The target is a bacterial pyridoxamine 5'-phosphate oxidase family protein.

Target sequence: MSDDRQQVLKNIAGLFESQNLAVLSTQKDNQPYSNLVAFASSSDLKYFYFLTPNTTRKYEHLTANPKVSILVHDSQNKADDFYNAVSVTGTGVSEEIDKSMAQKALDLYLKKHPDLKDFSRAPTTAFIRISIKRYFMVNRFQNVVDVKP

Starting binder sequence: SKENERRIRELELLLESTLEEIFQSIEEAEKLLEELKKTGDGGEREKILEKIKDAAFSLAGNFEMYISLKEALEKRRAQN

Here is the predicted structure of the unmutated complex.
């Protein structure tokens, strides 16, 4: 039981280590939207981070309703990915965090995304943390596994 | 290198995603302008104008993101 949960979390951590982009799903007025974000996760898988200008649609949605999901996958959109790919959905609650008070998290993010260092320093760039409540992992056709981090 | 090529592809995907957000904001503003032309009530007109302002702010933010991604992509391509 705990070994199965730990193996699923290990698989999720491996996917997050290998992938740099996630689909972020937000909503406002009952209309969902999805965007690509460059993400980093905490080592305990409880937190998911990304940057956004504070005037984007995704930022506006987060202030209206902080409930979000993220999707990470290792598919390269090739014919055989249908049989070999893994995807993970995480659901949780977003909040903007103060970059000056969260330097450790920002350093973790920029280690993964060094290309975004200058972008991260702009005062109009928001640093968003998602507190993940549940993960859903799907592998090799319809094997769905549900865990709390 | 393979890692540099991977990072280039990821930046290209983020750039395309940002362009799509820009296009959606333009389409939304166009629809709102058409709605404004058909709306006579002052209170409803003000609501529509507020939505147009929100679309303009979204465009500004996404152009900031676009410029940052373009610069990062150019730096990466120069390393090849």
């Amino acid at each position: 039981m705990s070994d199965d949960r730990q193996q699923v979390l290990k698989n999720i951590a491996g996917l997050f280590e290998s992938q740099n982009l996630a689909v972020l799903s937000t909503q406002k007025d009952n209309q969902p939207y999805s965007n690509l974000v460059a993400f980093a996760s905490s080592s305990d898988l409880k937190y998911f981070y990304f940057l956004t200008p504070n005037t984007t649609r995704k930022y506006e949605h987060l202030t209206a309703n902080p409930k979000v999901s993220i999707l990470v996958h290792d598919s390269q959109n090739k014919a055989d990915d249908f049989y070999n790919a893994v995807s993970v959905t995480g659901t949780g609650v977003s909040e903007e965090i103060d970059k000056s008070m969260a330097q450790k998290a920002l350093d973790l993010y920029l280690k993964k995304h060094p290309d975004l260092k200058d972008f991260s320093r702009a005062p109009t760039t928001a640093f968003i943390r998602i507190s993940i409540k549940r993960y859903f992992m799907v592998n090799r056709f319809q094997n769905v596994v549900d865990v709390k981090p | 290198s393979k890692e540099n090529e991977r990072r280039i592809r990821e930046l290209e995907l983020l750039l395309e995603s940002t362009l799509e957000e820009i296009f959606q904001s333009i389409e939304e503003a166009e629809k709102l302008l058409e709605e404004l032309k058909k709306t006579g009530d002052g209170g409803e007109r003000e609501k529509i104008l507020e939505k147009i302002k929100d679309a303009a702010f979204s465009l500004a933010g996404n152009f900031e993101m676009y410029i940052s991604l373009k610069e990062a992509l150019e730096k990466r391509r120069a390393q090849n």

All structures and binding effects described here were computed, and none were measured.

Modeling suggested that the first candidate, with binder replacements T18V, E50R and Q79M, retained its affinity for the target. These positions, 18 on helix 1 and the others on helix 2, had no stable contact before or after. A few interactions elsewhere disappeared without apparent cost, and the starting design remained the baseline.

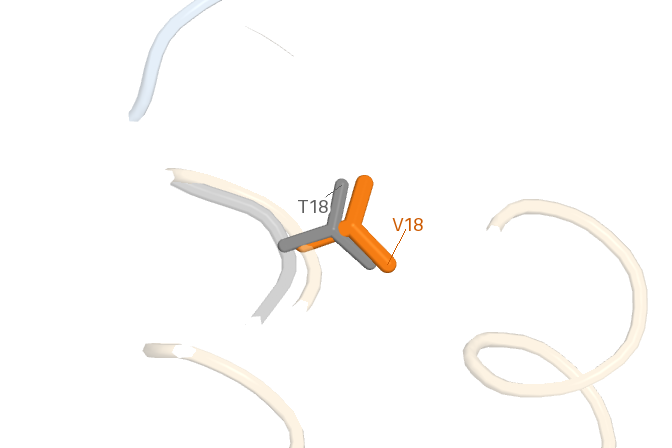
T18V, with no target residue near enough to draw; close-ups show old side chains in gray, new ones in orange and target residues in blue. Throughout, dashed lines are the polar contacts of just the one model drawn; the text goes by what most predictions agree on, which may be fewer bonds.

What S25A with D54H did to predicted binding was essentially nothing. A25 gave up serine's faint contact with target R57. On helix 2, H54 replaced a like-charge encounter with target E60 by a hydrogen bond and packing, but binder E28 lost its salt bridge to target R57. Gains and losses may have canceled, and the baseline stayed.

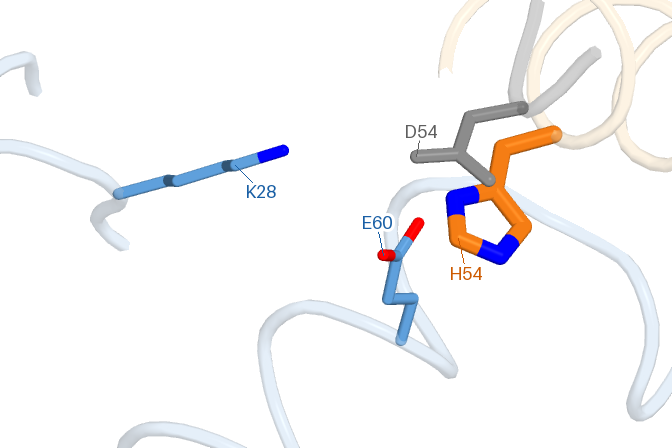
D54H with target K28 and E60.

The R6F, L14N and E64P candidate was predicted to bind far less strongly. Binder L14 had rested against the target's hydrophobic L21, L36 and V37, a patch that polar asparagine only grazed. F6 lost arginine's hydrogen bond to the target S18 backbone. P64 lost the one to target T124, and proline may also have distorted helix 2. Any of these could have contributed.

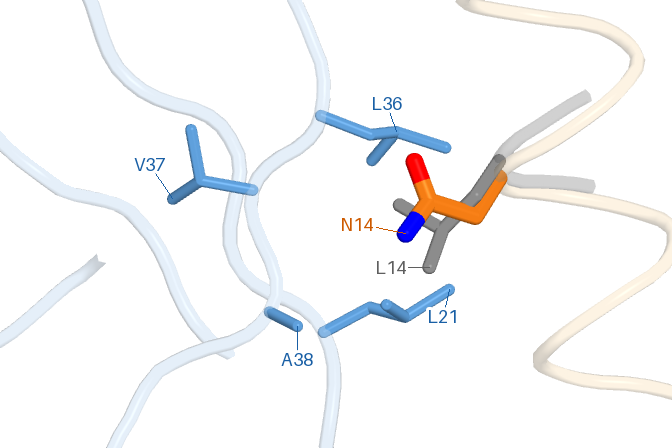
L14N with target L21, L36, V37 and A38.

With N62F and S68F, both on helix 2, the binder was predicted to gain affinity. N62 had only brushed target T56 and K58, whereas F62 settled against T56. S68 had touched target F119, and F68 extended that contact to D118 and A122. The rings plausibly buried surface that the small polar residues had left open, though their shares cannot be separated. This candidate became the baseline.

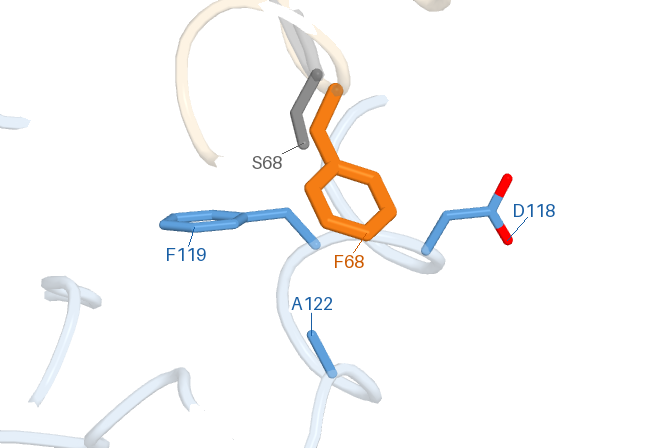
S68F with target D118, F119 and A122.

The modeled effect of R7E with A72N was to reduce binding sharply. Binder R7 had donated a hydrogen bond to the target K112 backbone. Glutamate could not, and it put negative charge near target D115. N72 kept alanine's contact with D115 and added a hydrogen bond to its backbone, so the charge reversal seemed the likelier problem.

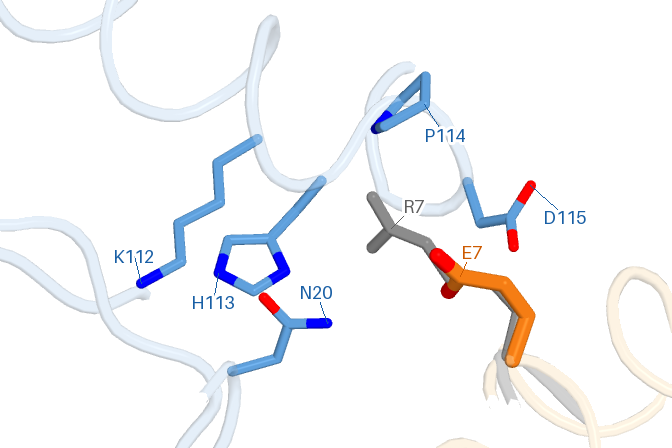
R7E with target N20 and K112 through D115.

The L11E and E28H candidate was expected to bind much more weakly. On helix 1, L11 had leaned on target D115, while E28 had skimmed target K28. The complex could not be modeled reliably, leaving the new contacts unknown, although another carboxylate beside D115 would be expected to repel it.

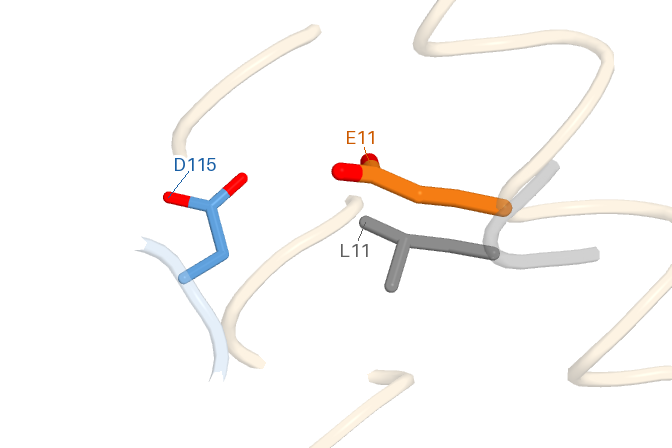
L11E with target D115.

Modeling indicated a large loss of affinity upon K51E and G61Y. Binder K51 had made no lasting contact, but G61 on helix 2 lay close to target P53, T55 and T56. No trustworthy binding arrangement emerged. Tyrosine may simply have been too big for the space that glycine occupied.

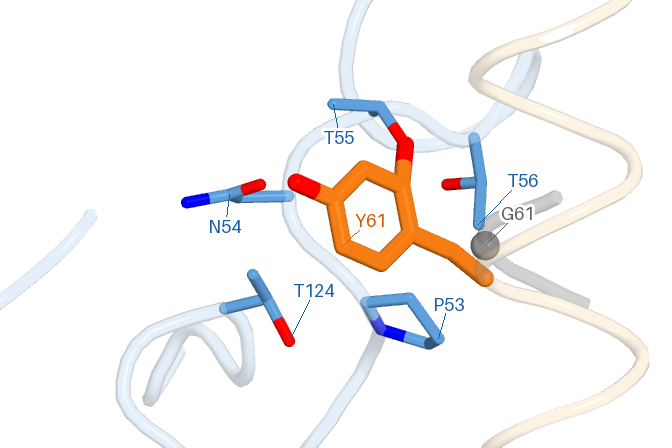
G61Y with target P53 through T56 and T124.

Together, L11G, F57W and L69E cut predicted binding severely. G11 lost the contact with target D115, and glycine tends to destabilize helices. W57 merely preserved the binder's backbone hydrogen bond to target T55. E69 gave up a light touch on target L116, while binder E71 ended up near the like-charged target D118. The damage may have centered on this acidic stretch.

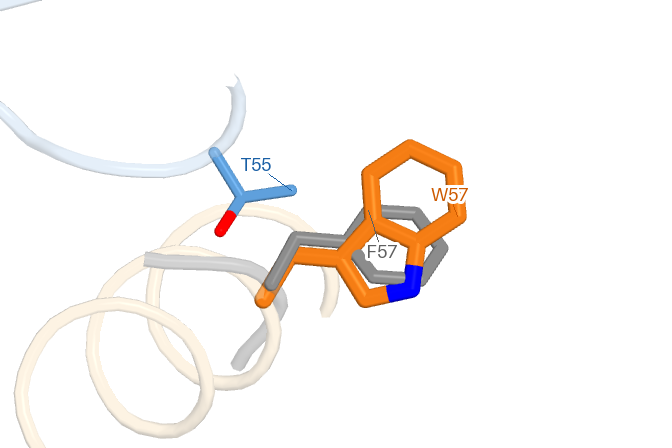
F57W with target T55.

The F68Y and A72T candidate was predicted to bind less strongly. Y68 hydrogen-bonded to the target D115 backbone and kept D118 and F119, but exchanged A122 for L116. T72 touched D115 as alanine had. The hydroxyl may have shifted the ring from a better seat, or the branched threonine may have suited helix 2 poorly.

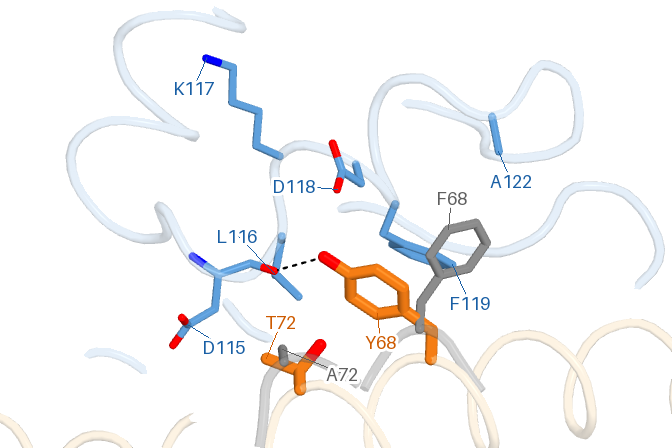
F68Y and A72T with target D115 through F119 and A122.

Upon S25D, I26A and F57R, modeling suggested that the binder gained affinity. D25 on helix 1 formed a salt bridge with target R57, which serine had not engaged. On helix 2, F57 had bonded to target T55 only through its main chain, whereas the binder's new R57 lay against T55 and hydrogen-bonded to its backbone. Position 26 made no contact either way. The new polar interactions plausibly helped, and all three replacements entered the baseline.

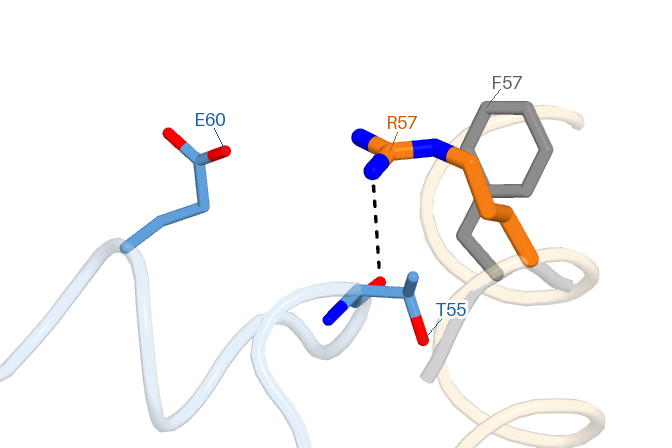
Binder F57R with target T55 and E60.

D54R with M65E made essentially no difference to predicted binding. D54 had grazed target R57, and R54 formed a salt bridge with target E60. E65 lay against target P53 and F119 as methionine had, presumably through its methylene groups. Meanwhile, binder E21 switched its salt bridge from target K58 to target R57. The baseline was kept.

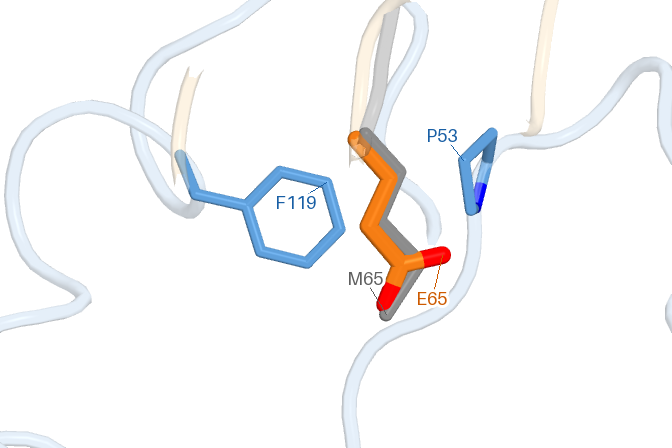
M65E with target P53 and F119.

The candidate combining D54R, R57K and M65E was expected to bind about as strongly as the baseline. R54 again paired with target E60, though near the positive target K28, and E65 kept methionine's partners. K57 lost arginine's side-chain contacts with target T55 but held it through the main chain. Given the previous result, lysine appeared tolerable here. Nothing was carried forward.

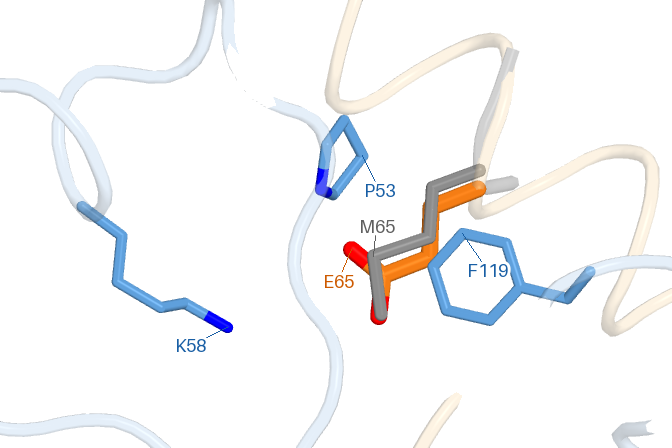
M65E with target P53, K58 and F119.

Modeling pointed to a steep drop in affinity upon L11F and D25Y. F11 reached target L116 as well as D115, but Y25 only leaned on target R57, where aspartate had formed a salt bridge. Binder S17 also lost its hydrogen bond to the target L36 backbone. The missing charge pair, or bulky rings displacing helix 1, could explain the result.

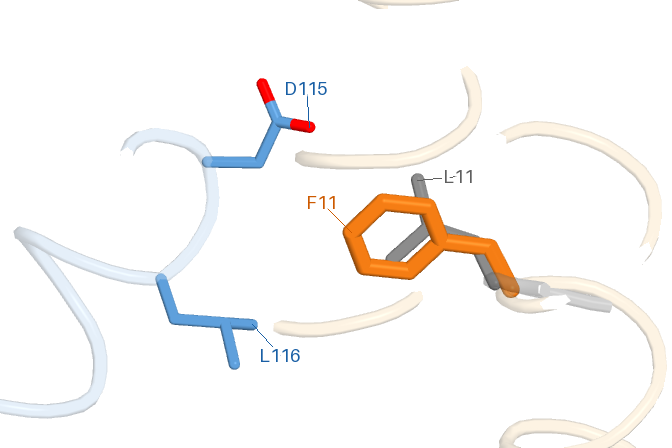
L11F with target D115 and L116.

What R7V, S17T and F68E did to computed binding was reduce it. V7 lost the hydrogen bond to target K112. T17 touched target N35 instead of bonding to and resting on L36. E68 kept target F119 but lost A122 and brought a like charge toward D118. Each replacement removed something, so none could be singled out.

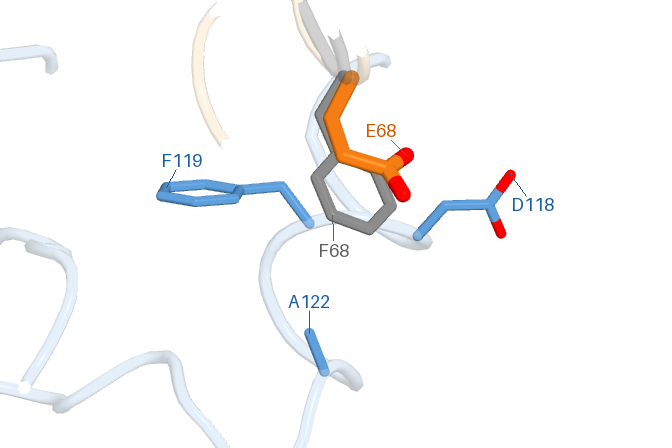
F68E with target D118, F119 and A122.

The R7W and E20F candidate was expected to bind less tightly. W7 lay against target N20 but gave up arginine's hydrogen bond to the K112 backbone, while binder position 20 stayed out of contact. Every candidate that replaced R7 had fared worse, suggesting that this bond mattered, although R7 was never changed alone.

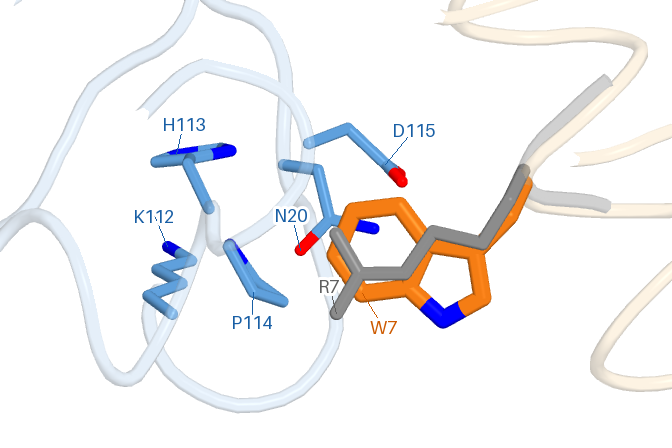
R7W with target N20 and K112 through D115.

With R57K and R76S, the modeled binder lost affinity. K57 again held target T55 only through the main chain. Near the end of helix 2, S76 was too short to keep arginine's salt bridge and packing with target D115. Binder R7 paired with D115 instead, abandoning target K112. Since lysine had been tolerated earlier, R76S was the stronger suspect.

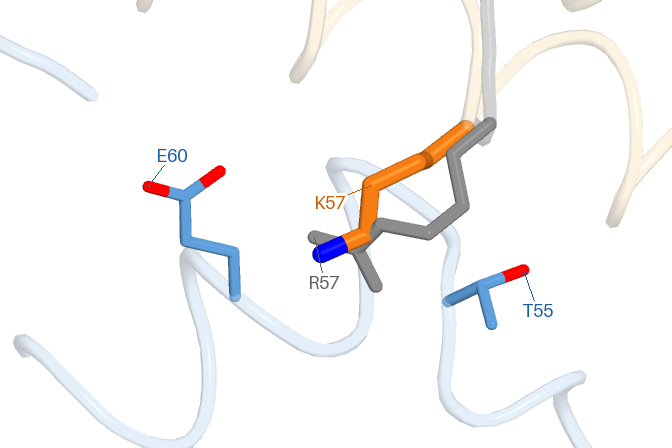
Binder R57K with target T55 and E60.

E20R with K47R left predicted binding about where it was. Neither binder position held a steady contact before or after, which likely explained why even a charge reversal was harmless. A new hydrogen bond between binder Q24 and target Y33 brought no clear benefit, and the baseline stood.

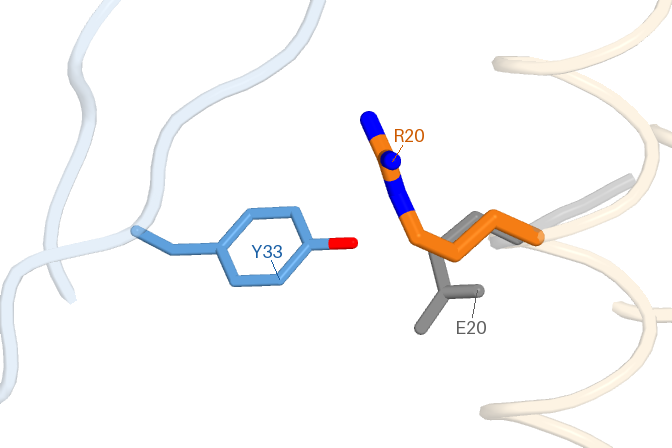
E20R with target Y33.

The S17L, A55W and F68I candidate was predicted to bind far more weakly. L17 still touched target L36 but could not make serine's backbone hydrogen bond, and binder L14 lost target L36 and V37. W55 pressed against target R57, which alanine had only skimmed, while I68 kept target D118 and F119 but missed A122. Added bulk may have pried helix 1 off the hydrophobic patch.

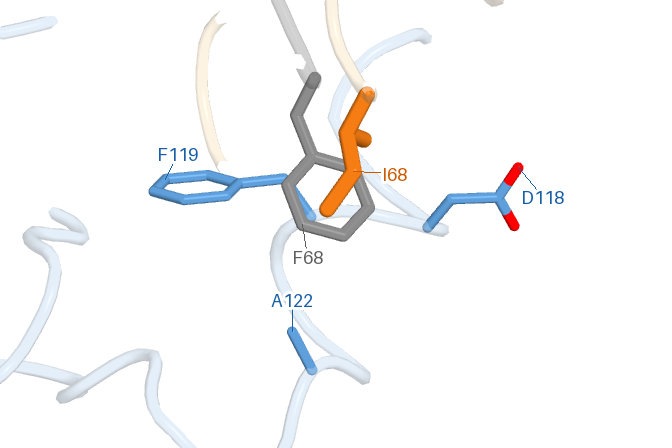
F68I with target D118, F119 and A122.

Modeling suggested that affinity was retained upon G61A and M65E. The A61 methyl rested on target T55, which glycine had only brushed, so there seemed to be room for a small side chain. E65 once more preserved the contacts with target P53 and F119. The baseline was unchanged.

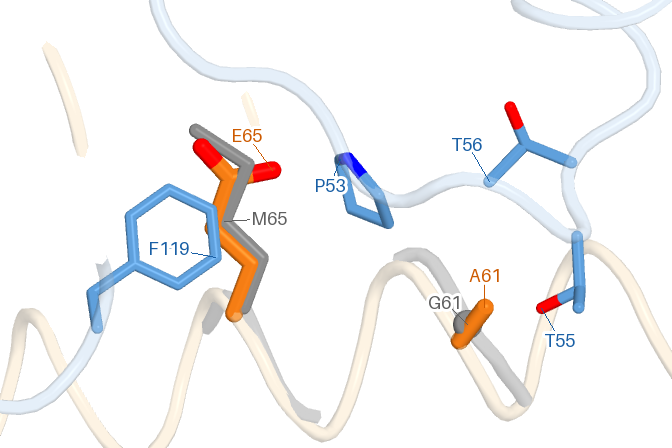
G61A and M65E with target P53, T55, T56 and F119.

The best design overall therefore carried S25D, I26A, F57R, N62F and S68F. It was predicted to bind far better than the start, with a confidently modeled interface.

Final binder sequence: SKENERRIRELELLLESTLEEIFQDAEEAEKLLEELKKTGDGGEREKILEKIKDAARSLAGFFEMYIFLKEALEKRRAQN

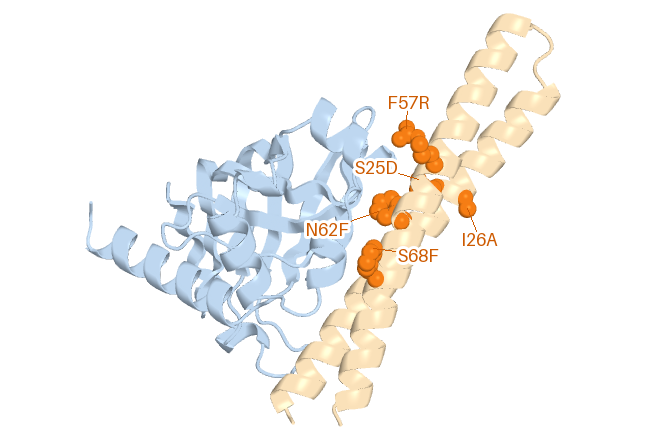
The final complex, with the target in pale blue, the binder in pale orange and side chains that differ from the start as orange spheres.

On helix 1, the predictions favored leucines at 13 and 14 against the target's L21, with L14 also covering L36 and V37, and a small serine at 17 bonding to the L36 backbone. They favored R7 for the target K112 backbone, L11 beside target D115, and acidic residues at 21 and 25 for target K58 and R57. Binder R6, E10 and E64 supplied hydrogen bonds to target S18, N20 and T124.

On helix 2, they favored arginine or lysine at 57 by target T55, glycine or alanine at 61, and phenylalanine at 62 against target P53, T56 and K58. Phenylalanine was also preferred at 68, spanning target D118, F119 and A122, along with A72 and R76 at target D115. Position 65 accepted methionine or glutamate, and position 54 tolerated either charge.

The predictions argued against new acidic residues near target D115 and D118, bulky side chains at 11, 17 or 61, a polar residue at 14, and proline within helix 2. Because replacements always came in groups, these preferences for individual positions remain inferences.